# Fitting a minibinder to the strand edge and helix of a SapC family protein

On a putative SapC family protein from Streptomyces, the exposed edge of a beta strand runs beside a helix and the loop leading into it. Together they form a surface of nonpolar side chains bordered by charged ones. A 63-residue minibinder covers this surface, pairing its first strand with the target's strand and laying its other strands across the helix and loop.

Target sequence: MTLPRTERHGAAQQLATLLGVEFPEAAVTYPIVFSQGPRGLTPCALLGLERGRNQYVTQNGEWRPHAYLPASVRAYPFFPVVEDDGEVRVHIDADYDGWSTVEGERLFEEDGSLTPLLTERVELLLECAREAMPTRDFVQELLRLDLLEQRTTTMARPGGATVGIGDIWVISEERLREIGADGSPADLLSLHLKGHLKLIHAHLVSLHNLTRLYGELFDG

Starting binder: MAVLYIEFDLPPGETVEPLTEVRTFFGRKLTIFITPAEAWLEDEDGPGLKPVRRLRLELEDPN

Predicted starting complex, target first:
């Protein structure tokens, strides 16, 4: 079994899930949005405005230089799932075909110990697993406070094709301001103390990246 | 203590001798138990309990 040597597996990906701890770094590069997943709304990096096209992956399968690489992309083909019993099981993407590559790095040494490559991947997966519940707690607080609003970012491109993404959610700056102004200081304090306010602001700043994604579609 | 499981398919005829690795993860003790096990899998040979190499990761609680 071998691991991917490039990010080509993400070339068709329009969204990548994000953990709350990734928001500050991800916000520099990606619009951060919330998208409906199997277990509810999930924060994601928006990777492209056209279905099947990741605007951050080159034709060589390489991610854009100096861009933060989301943990879920770095962990591929593995992803952690928190089970009902509180244990974390690591799943492998069923579409991964790593044993068909001619070259790749081994996961285990001859004595059965972990190679450095697998060790790094396992440590990444452990970090992802530890951050999954804090991230879910953050989204639940946004829902409880009614801070999320649904958006559609679709438009016609030259030539008539529709681009963009529908059914995404973002945080409403107006509703956030109303919490502070309408005498709910306990809610605002709670957001601050839990570290959620930092994530809210990172998300809001990240939305400025949409202008670049739009521009890139029309530059060619 | 955080516990994480990863399972890898074990090729026919291969065996796993149990092994324990101890590492440091952000200043905490991380113990990795590598053992033979069986997991319910569905592959080209059909569903069933199949041999795997199981990693069980235990992270020491904070002091």
């Amino acid at each position: 079994m071998t691991l991917p040597r490039t990010e080509r597996h993400g070339a068709a990906q329009q969204l990548a899930t994000l953990l709350g701890v990734e928001f500050p770094e991800a916000a520099v590069t990606y619009p951060i949005v919330f998208s409906q997943g199997p277990r509810g709304l999930t924060p994601c990096a928006l990777l492209g405005l056209e279905r099947g096209r990741n605007q951050y992956v080159t034709q060589n399968g390489e991610w854009r230089p100096h861009a933060y690489l989301p943990a879920s992309v770095r962990a591929y083909p593995f992803f952690p799932v928190v089970e009902d019993d509180g244990e974390v099981r690591v799943h492998i993407d069923a579409d991964y075909d790593g044993w068909s590559t001619v070259e790749g790095e081994r996961l285990f040494e001859e004595d059965g110990s972990l190679t450095p490559l697998l060790t790094e991947r396992v440590e990444l997966l452990l970090e992802c697993a530890r951050e999954a519940m804090p991230t879910r707690d953050f989204v639940q607080e946004l829902l409880r406070l009614d801070l999320l609003e649904q958006r559609t970012t679709t438009m016609a491109r030259p030539g008539g094709a529709t681009v963009g993404i529908g059914d995404i959610w973002v945080i409403s700056e107006e509703r956030l301001r109303e919490i502070g102004a309408d005498g709910s200081p306990a809610d605002l304090l709670s957001l601050h103390l839990k570290g959620h306010l930092k994530l809210i602001h990172a998300h809001l700043v990240s939305l400025h990246n949409l202008t670049r994604l739009y521009g890139e579609l029309f530059d060619g | 203590m955080a516990v994480l499981y990863i399972e890898f398919d074990l090729p026919p005829g291969e065996t796993v001798e149990p092994l324990t690795e101890v590492r440091t993860f952000f200043g905490r003790k991380l113990t990795i138990f590598i053992t033979p096990a069986e997991a319910w899998l569905e592959d080209e040979d059909g569903p069933g309990l199949k041999p795997v190499r199981r990693l069980r990761l235990e992270l020491e609680d904070p002091n």

Every structure and binding outcome here is a computed prediction, with nothing measured in the lab. Each candidate makes one or two replacements in the working design, the best binder so far, and is compared with it.

## The first strand and the target helix

The first candidate is V3->I/R23->S. Binder V3, in the first strand, forms a backbone hydrogen bond with target V88, while binder R23, in the second, leans on and hydrogen bonds to T119 of the target helix. The prediction flags a possible large loss of affinity. The variant has no reliable bound position, so contacts cannot tell us which replacement is responsible. The starting binder stays.

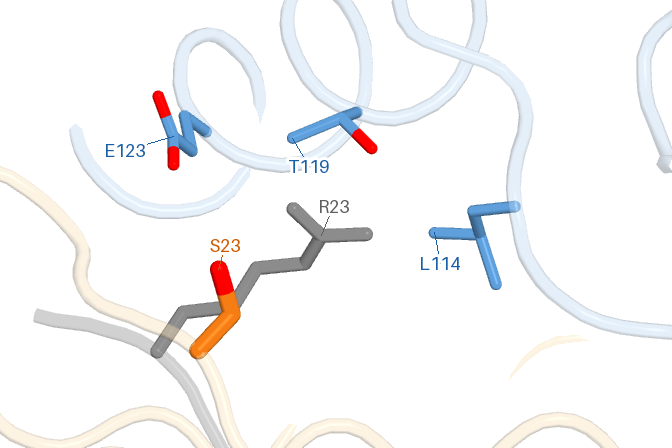
R23->S laid onto the earlier pose near target L114, T119 and E123, with the old side chain gray, the new one orange and target residues blue. In every panel, a dashed line is a polar contact in that particular model; the text counts only contacts that most of the models share.

Next is A2->M, near the beginning of the first strand, where alanine makes no consistent contact with the target. Evaluated computationally, the replacement helps binding greatly. The methionine lies against L126, A129 and R130 of the target helix, although binder R23 no longer rests on target T119. A long, flexible, nonpolar side chain probably reaches surface that alanine leaves uncovered. M2 enters the working design.

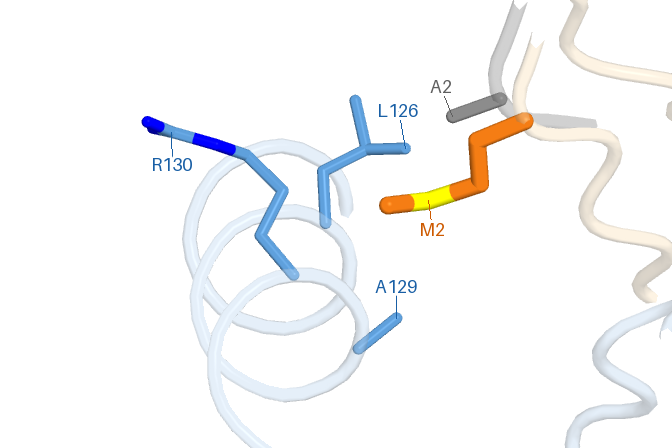
A2->M beside target L126, A129 and R130.

F25->K changes a second-strand residue whose ring rests on target E123, L126 and E127. Predicted engagement of the target wanes sharply, and no dependable complex emerges. Lysine might seem a natural partner for the glutamates, but the ring likely matters for covering the leucine and the nonpolar stems of its neighbors. F25 stays.

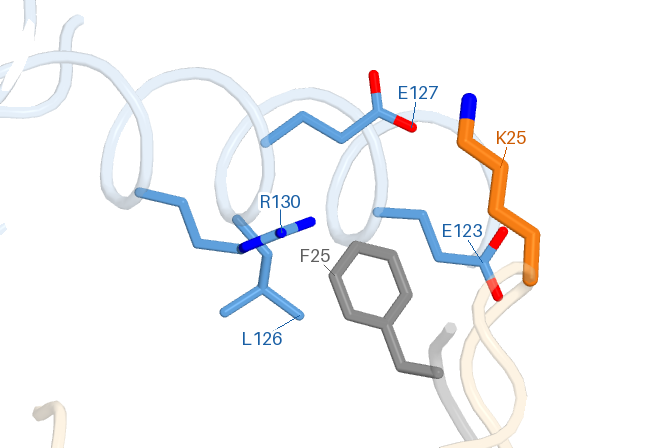
F25->K laid onto the earlier pose, with target E123, L126, E127 and R130.

M2->L/L57->A alters the methionine lying on target L126, A129 and R130, along with a fourth-strand leucine that touches target V122. Relative to the working design, modelled binding deteriorates badly, and the pair is dropped. The binder cannot be placed with any certainty. Both new side chains have less reach, but this candidate cannot separate their effects.

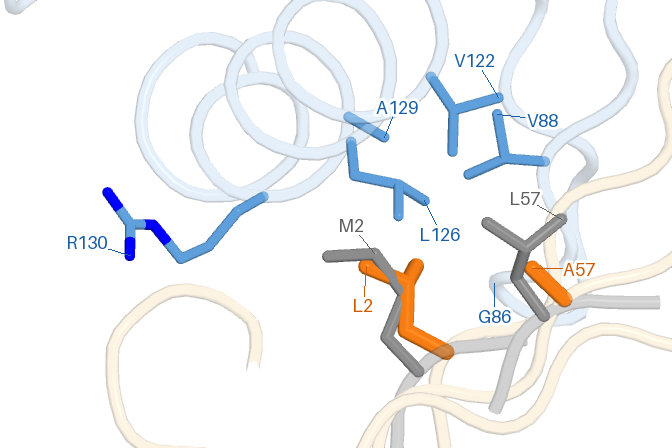
M2->L/L57->A with target V88, V122, L126, A129 and R130.

## Across the binder's sheet

In E21->F/R28->M, the second-strand glutamate starts out hydrogen bonded to the backbone of target L114, and the third-strand arginine sits near the likewise positive target R130. The computed verdict is roughly neutral for binding. Binder F21 now touches L114 and binder M28 touches R130, while binder I34 loses its contact with L114. New nonpolar contact and relief of repulsion may just offset what is given up. Neither replacement is kept.

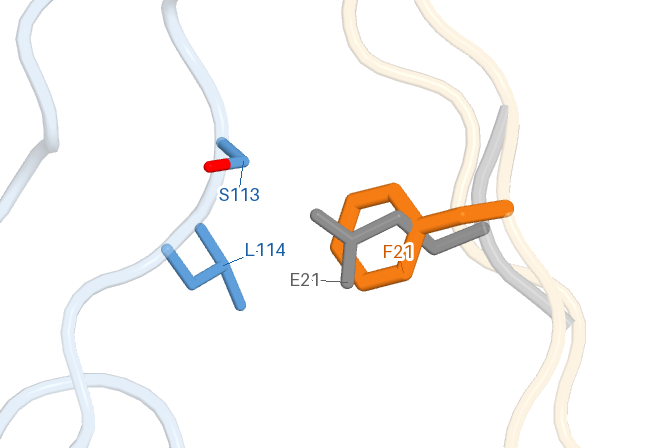
E21->F beside target S113 and L114.

L57->Q returns to the fourth-strand leucine that meets target V122. The prediction points to a possible steep drop in affinity, with no trustworthy bound arrangement. Glutamine is close to leucine in size, so a plausible cause is its polar amide, which would find no hydrogen bond partner in a valine side chain. The working design is unchanged.

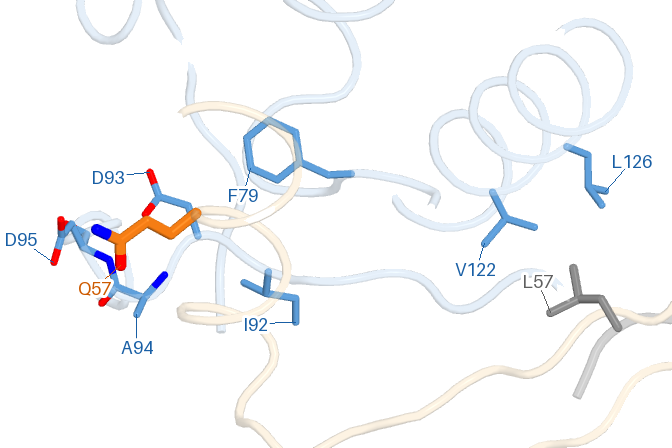
L57->Q laid onto the earlier pose, with target residues including I92, V122 and L126.

Y5->I/F26->E acts at two separate sites. Binder Y5 pairs through its backbone with target V88 and V90 and lays its ring over target E87 and R89. Binder F26, in a loop, only grazes target E127 and R130. On evaluation, the pair helps predicted binding.

Binder I5 keeps the backbone bonds without the ring's contacts. Binder E26 forms a salt bridge with target R130, despite the nearby negative charge of E127, and binder R56 gains a salt bridge with target E87. Better charge pairing is a reasonable explanation, though neither replacement is tested alone. Both are carried forward.

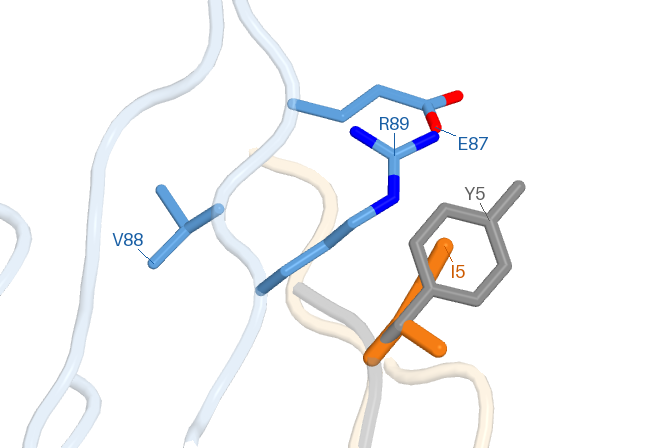
Y5->I beside target E87, V88 and R89.

F25->H swaps the ring that now rests on target E123 and L126. Modelled engagement falls off steeply, leaving no credible docked structure, and F25 stays. Histidine is aromatic but smaller and more polar than phenylalanine. Taken with the lysine result, this suggests that this part of the helix prefers a broad nonpolar cover.

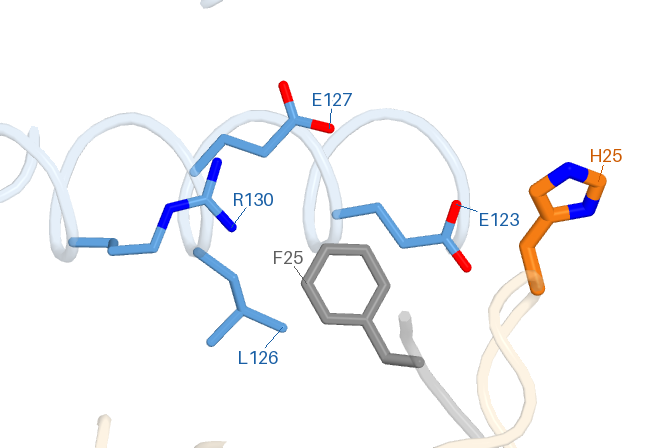
F25->H laid onto the earlier pose, with target E123, L126, E127 and R130.

## The paired strands and the target loop

V3->I/I5->L changes two first-strand residues. Binder V3 touches target E87 and bonds to the backbone of V88, while binder I5 bonds to the backbone of target V88 and V90. Against the working design, predicted binding is essentially unchanged. All those interactions survive, and binder L5 adds contact with target R89. Because strand pairing uses the backbone, it can probably accommodate such similar side chains. The pair is not adopted.

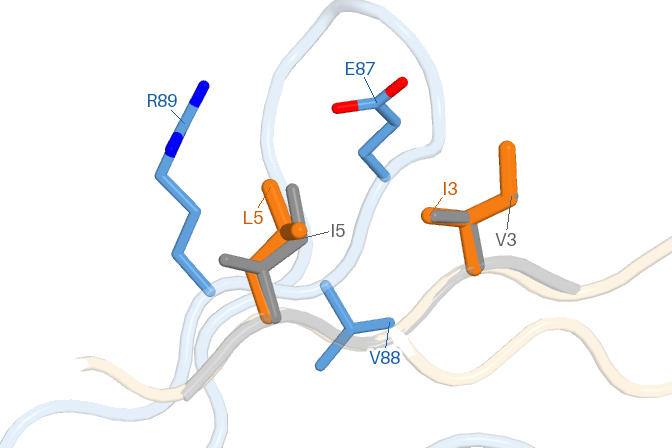
V3->I/I5->L along target E87, V88 and R89.

E7->A/L19->H replaces a first-strand glutamate that just brushes target I92 and a second-strand leucine resting on S113 of the target loop. The computed verdict is destabilizing for binding, so both are set aside. Binder A7 still brushes I92, and binder H19 touches target G112 and hydrogen bonds to its backbone. Binder E21, R23 and F25 also gain contacts, while binder I6 loses target F78. These mixed changes do not clearly explain the decline.

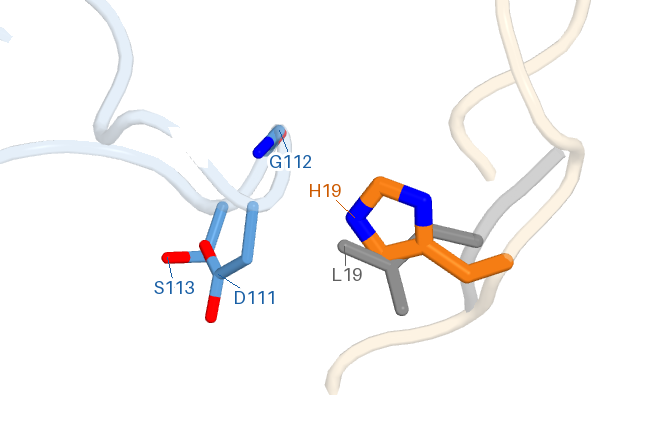
L19->H beside target D111, G112 and S113.

M2->V revisits the methionine on target L126, A129 and R130. The prediction flags a possible loss of affinity. Valine finds no lasting contact, and the binder shifts: its L4 and I6 gain contacts on the helix, while its V3 and L4 let go of target V88. The short, branched side chain apparently cannot reach the helix while the strands stay fully paired. M2 is retained.

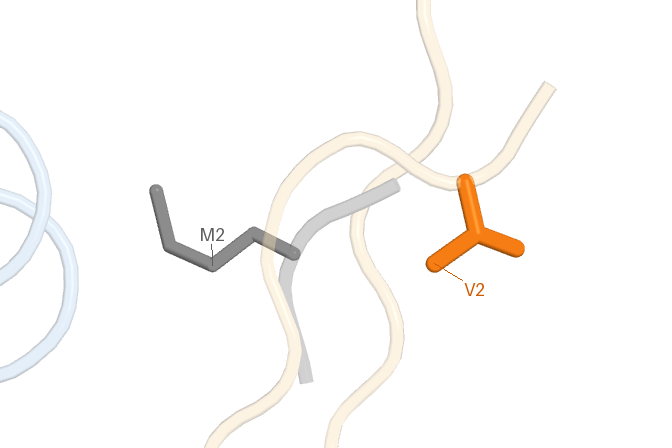
M2->V with the old binder laid onto the new pose and no target residue near enough to draw.

V3->F changes the valine that touches target E87 and pairs with target V88. In the computed evaluation, it hurts binding. The phenylalanine only skims V88 and the backbone bond there is gone, although binder E21 gains one to target L114. A bulky ring probably keeps the strands from closing at this point. V3 stays.

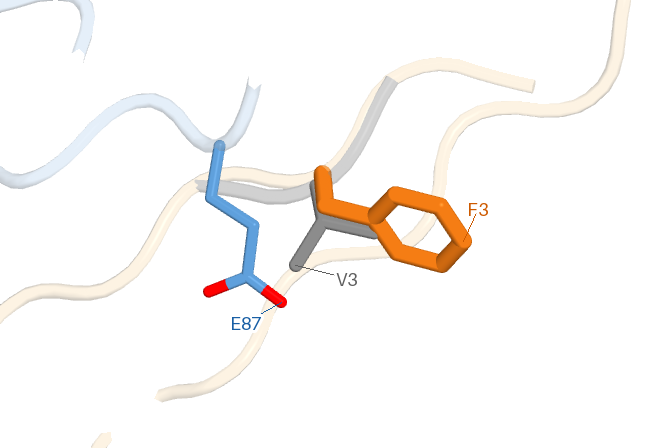
V3->F beside target E87.

## Along the first and fourth strands

D9->P/L57->A combines a first-strand aspartate that has no regular target contact with the leucine lying on target V122. Relative to the working design, predicted binding improves, and both replacements are kept. Binder P9 settles against target W99, while binder A57 makes only glancing contact with V122. Elsewhere, binder E21 bonds to the backbone of target L114, binder F25 reaches target E127, binder R23 trades its hydrogen bond to target T119 for packing, and binder L55 leaves target F108.

Proline's ring often sits well on tryptophan, which may contribute, but the gain belongs to the pair. Alanine is evidently tolerable at position 57 in this setting, which casts some suspicion on the leucine in the earlier M2->L/L57->A.

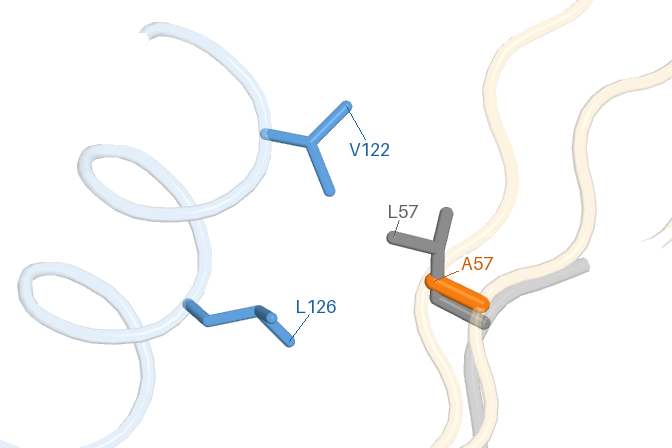
L57->A beside target V122 and L126.

V3->N/R56->H changes two partners of target E87: the valine that touches it while pairing with target V88, and the fourth-strand arginine that forms a salt bridge with it. The modelled verdict is about neutral for binding. Binder N3 keeps the backbone bond, and binder H56 has no stable contact. Meanwhile binder I5 meets E87 and binder E7 forms a salt bridge with target R89, perhaps making up the difference. The working design stays as it is.

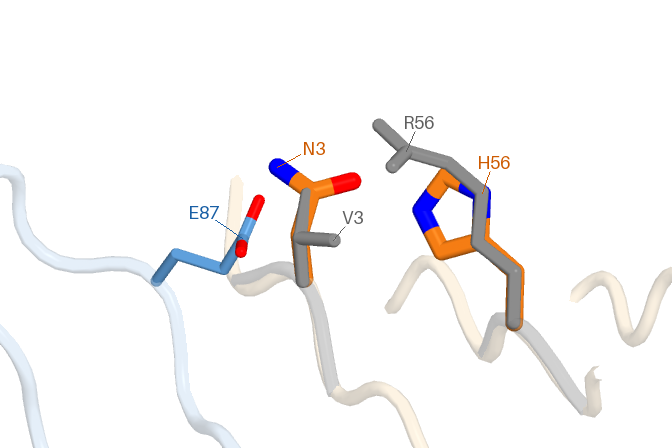
V3->N/R56->H around target E87.

F8->S/E26->V replaces a first-strand ring nestled among target M1, F78, L107, F108 and L118, plus the loop glutamate that bridges to target R130 near E127. The prediction warns of a possible large affinity loss. Binder S8 touches target W99 but none of the ring's former neighbors, and binder V26 scarcely reaches R130. Binder I6 and E21 lose their holds on target F78 and L114, respectively. An emptied nonpolar pocket and a missing salt bridge could both contribute. Neither replacement is kept.

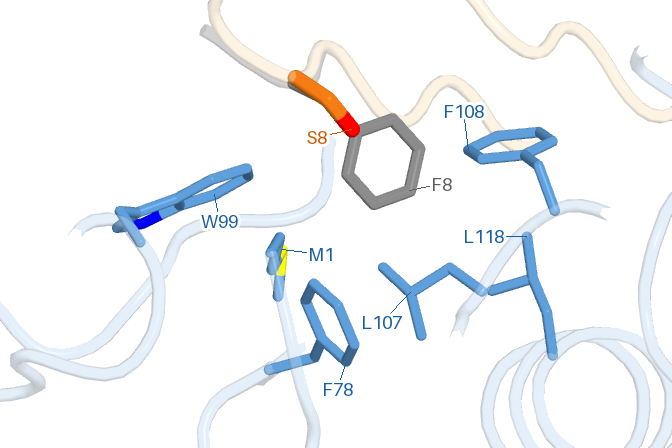
F8->S among target M1, F78, W99, L107, F108 and L118.

L4->A/F8->R changes the same pocket residue together with binder L4, which sits between the target's strand and helix against V88, V90, L125 and L126. Predicted engagement drops drastically, with no well-defined complex, and the pair is discarded. Shortening the leucine would leave a gap, and arginine would bring charge into an oily pocket. Either or both could be responsible.

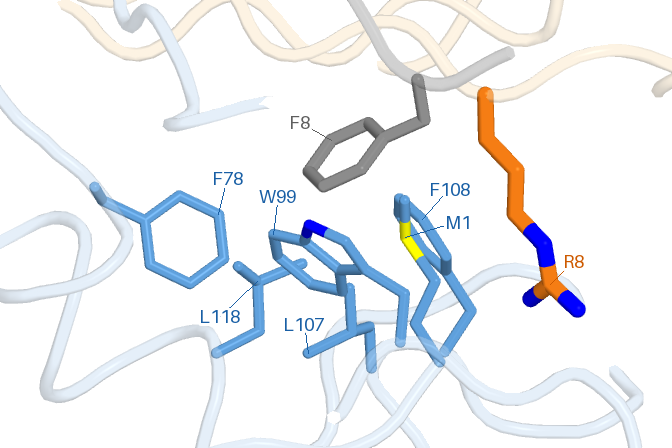
F8->R among target M1, F78, W99, L107, F108 and L118.

## The second strand

R23->H changes the arginine resting on target T119. Compared with the working design, computed binding holds about level. Histidine also rests on T119, while binder E21 gains packing against target S113 and L114 and binder L19 loses S113. Arginine's length and full charge seem dispensable here, but with no clear gain, R23 remains.

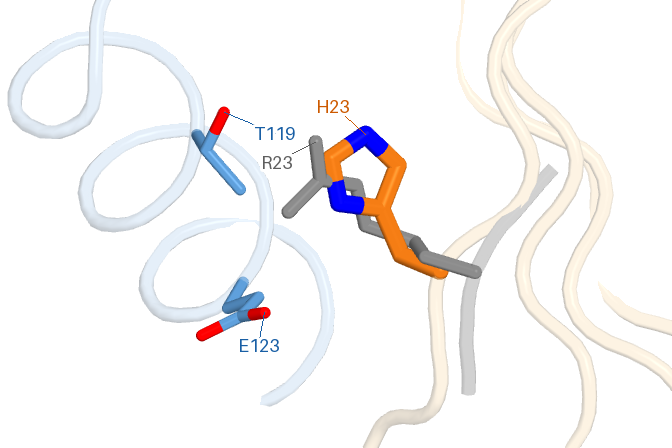
R23->H beside target T119 and E123.

L19->K replaces the leucine lying on target G112 and S113. The predicted verdict is close to neutral for binding. Lysine touches target D111 and G112 and hydrogen bonds to the backbone of D111, and binder E21 again settles against target S113 and L114. The site is probably exposed enough to exchange one modest contact for another. L19 stays.

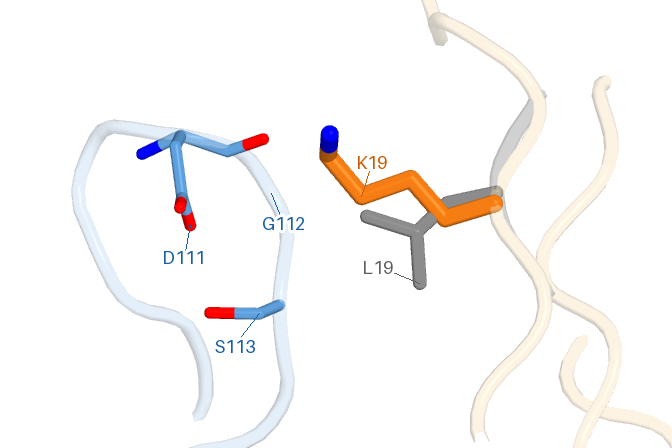
L19->K beside target D111, G112 and S113.

## The whole interface

The best design overall comes from the D9->P/L57->A candidate. It carries A2->M/Y5->I/D9->P/F26->E/L57->A, has a well-defined modelled interface, and is predicted to bind far better than the starting binder.

Final binder: MMVLIIEFPLPPGETVEPLTEVRTFEGRKLTIFITPAEAWLEDEDGPGLKPVRRLRAELEDPN

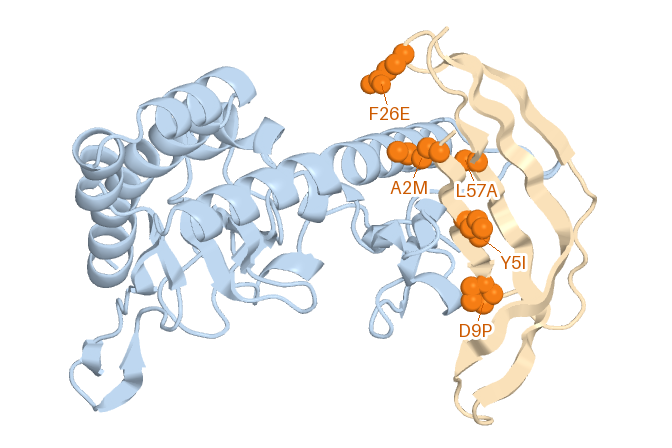
The final complex, with the target pale blue, the binder pale orange and side chains that differ from the start as orange spheres.

The predictions favor a binder whose first strand pairs with target V88 and V90 and presents nonpolar side chains along its length. Methionine at binder position 2 has the clearest support, reaching the helix where alanine and valine do not. Binder L4 and I6 cover the adjoining surface, and F8 fills the pocket around target F78 and F108, although L4 and F8 are only changed in pairs and I6 is untested. On the second strand, phenylalanine at position 25 is strongly preferred over lysine or histidine against target L126.

Around that core, the predictions favor isoleucine at 5 together with a glutamate at 26 facing target R130, and a proline at 9 against target W99 together with alanine at 57. Binder positions 19 and 23 allow some variation, as do 21, 28 and 56 in the pairs tried. The choices to avoid for predicted binding are a short side chain at 2, a bulky ring at 3, glutamine at 57, and polar or charged residues at 25 and probably at 8.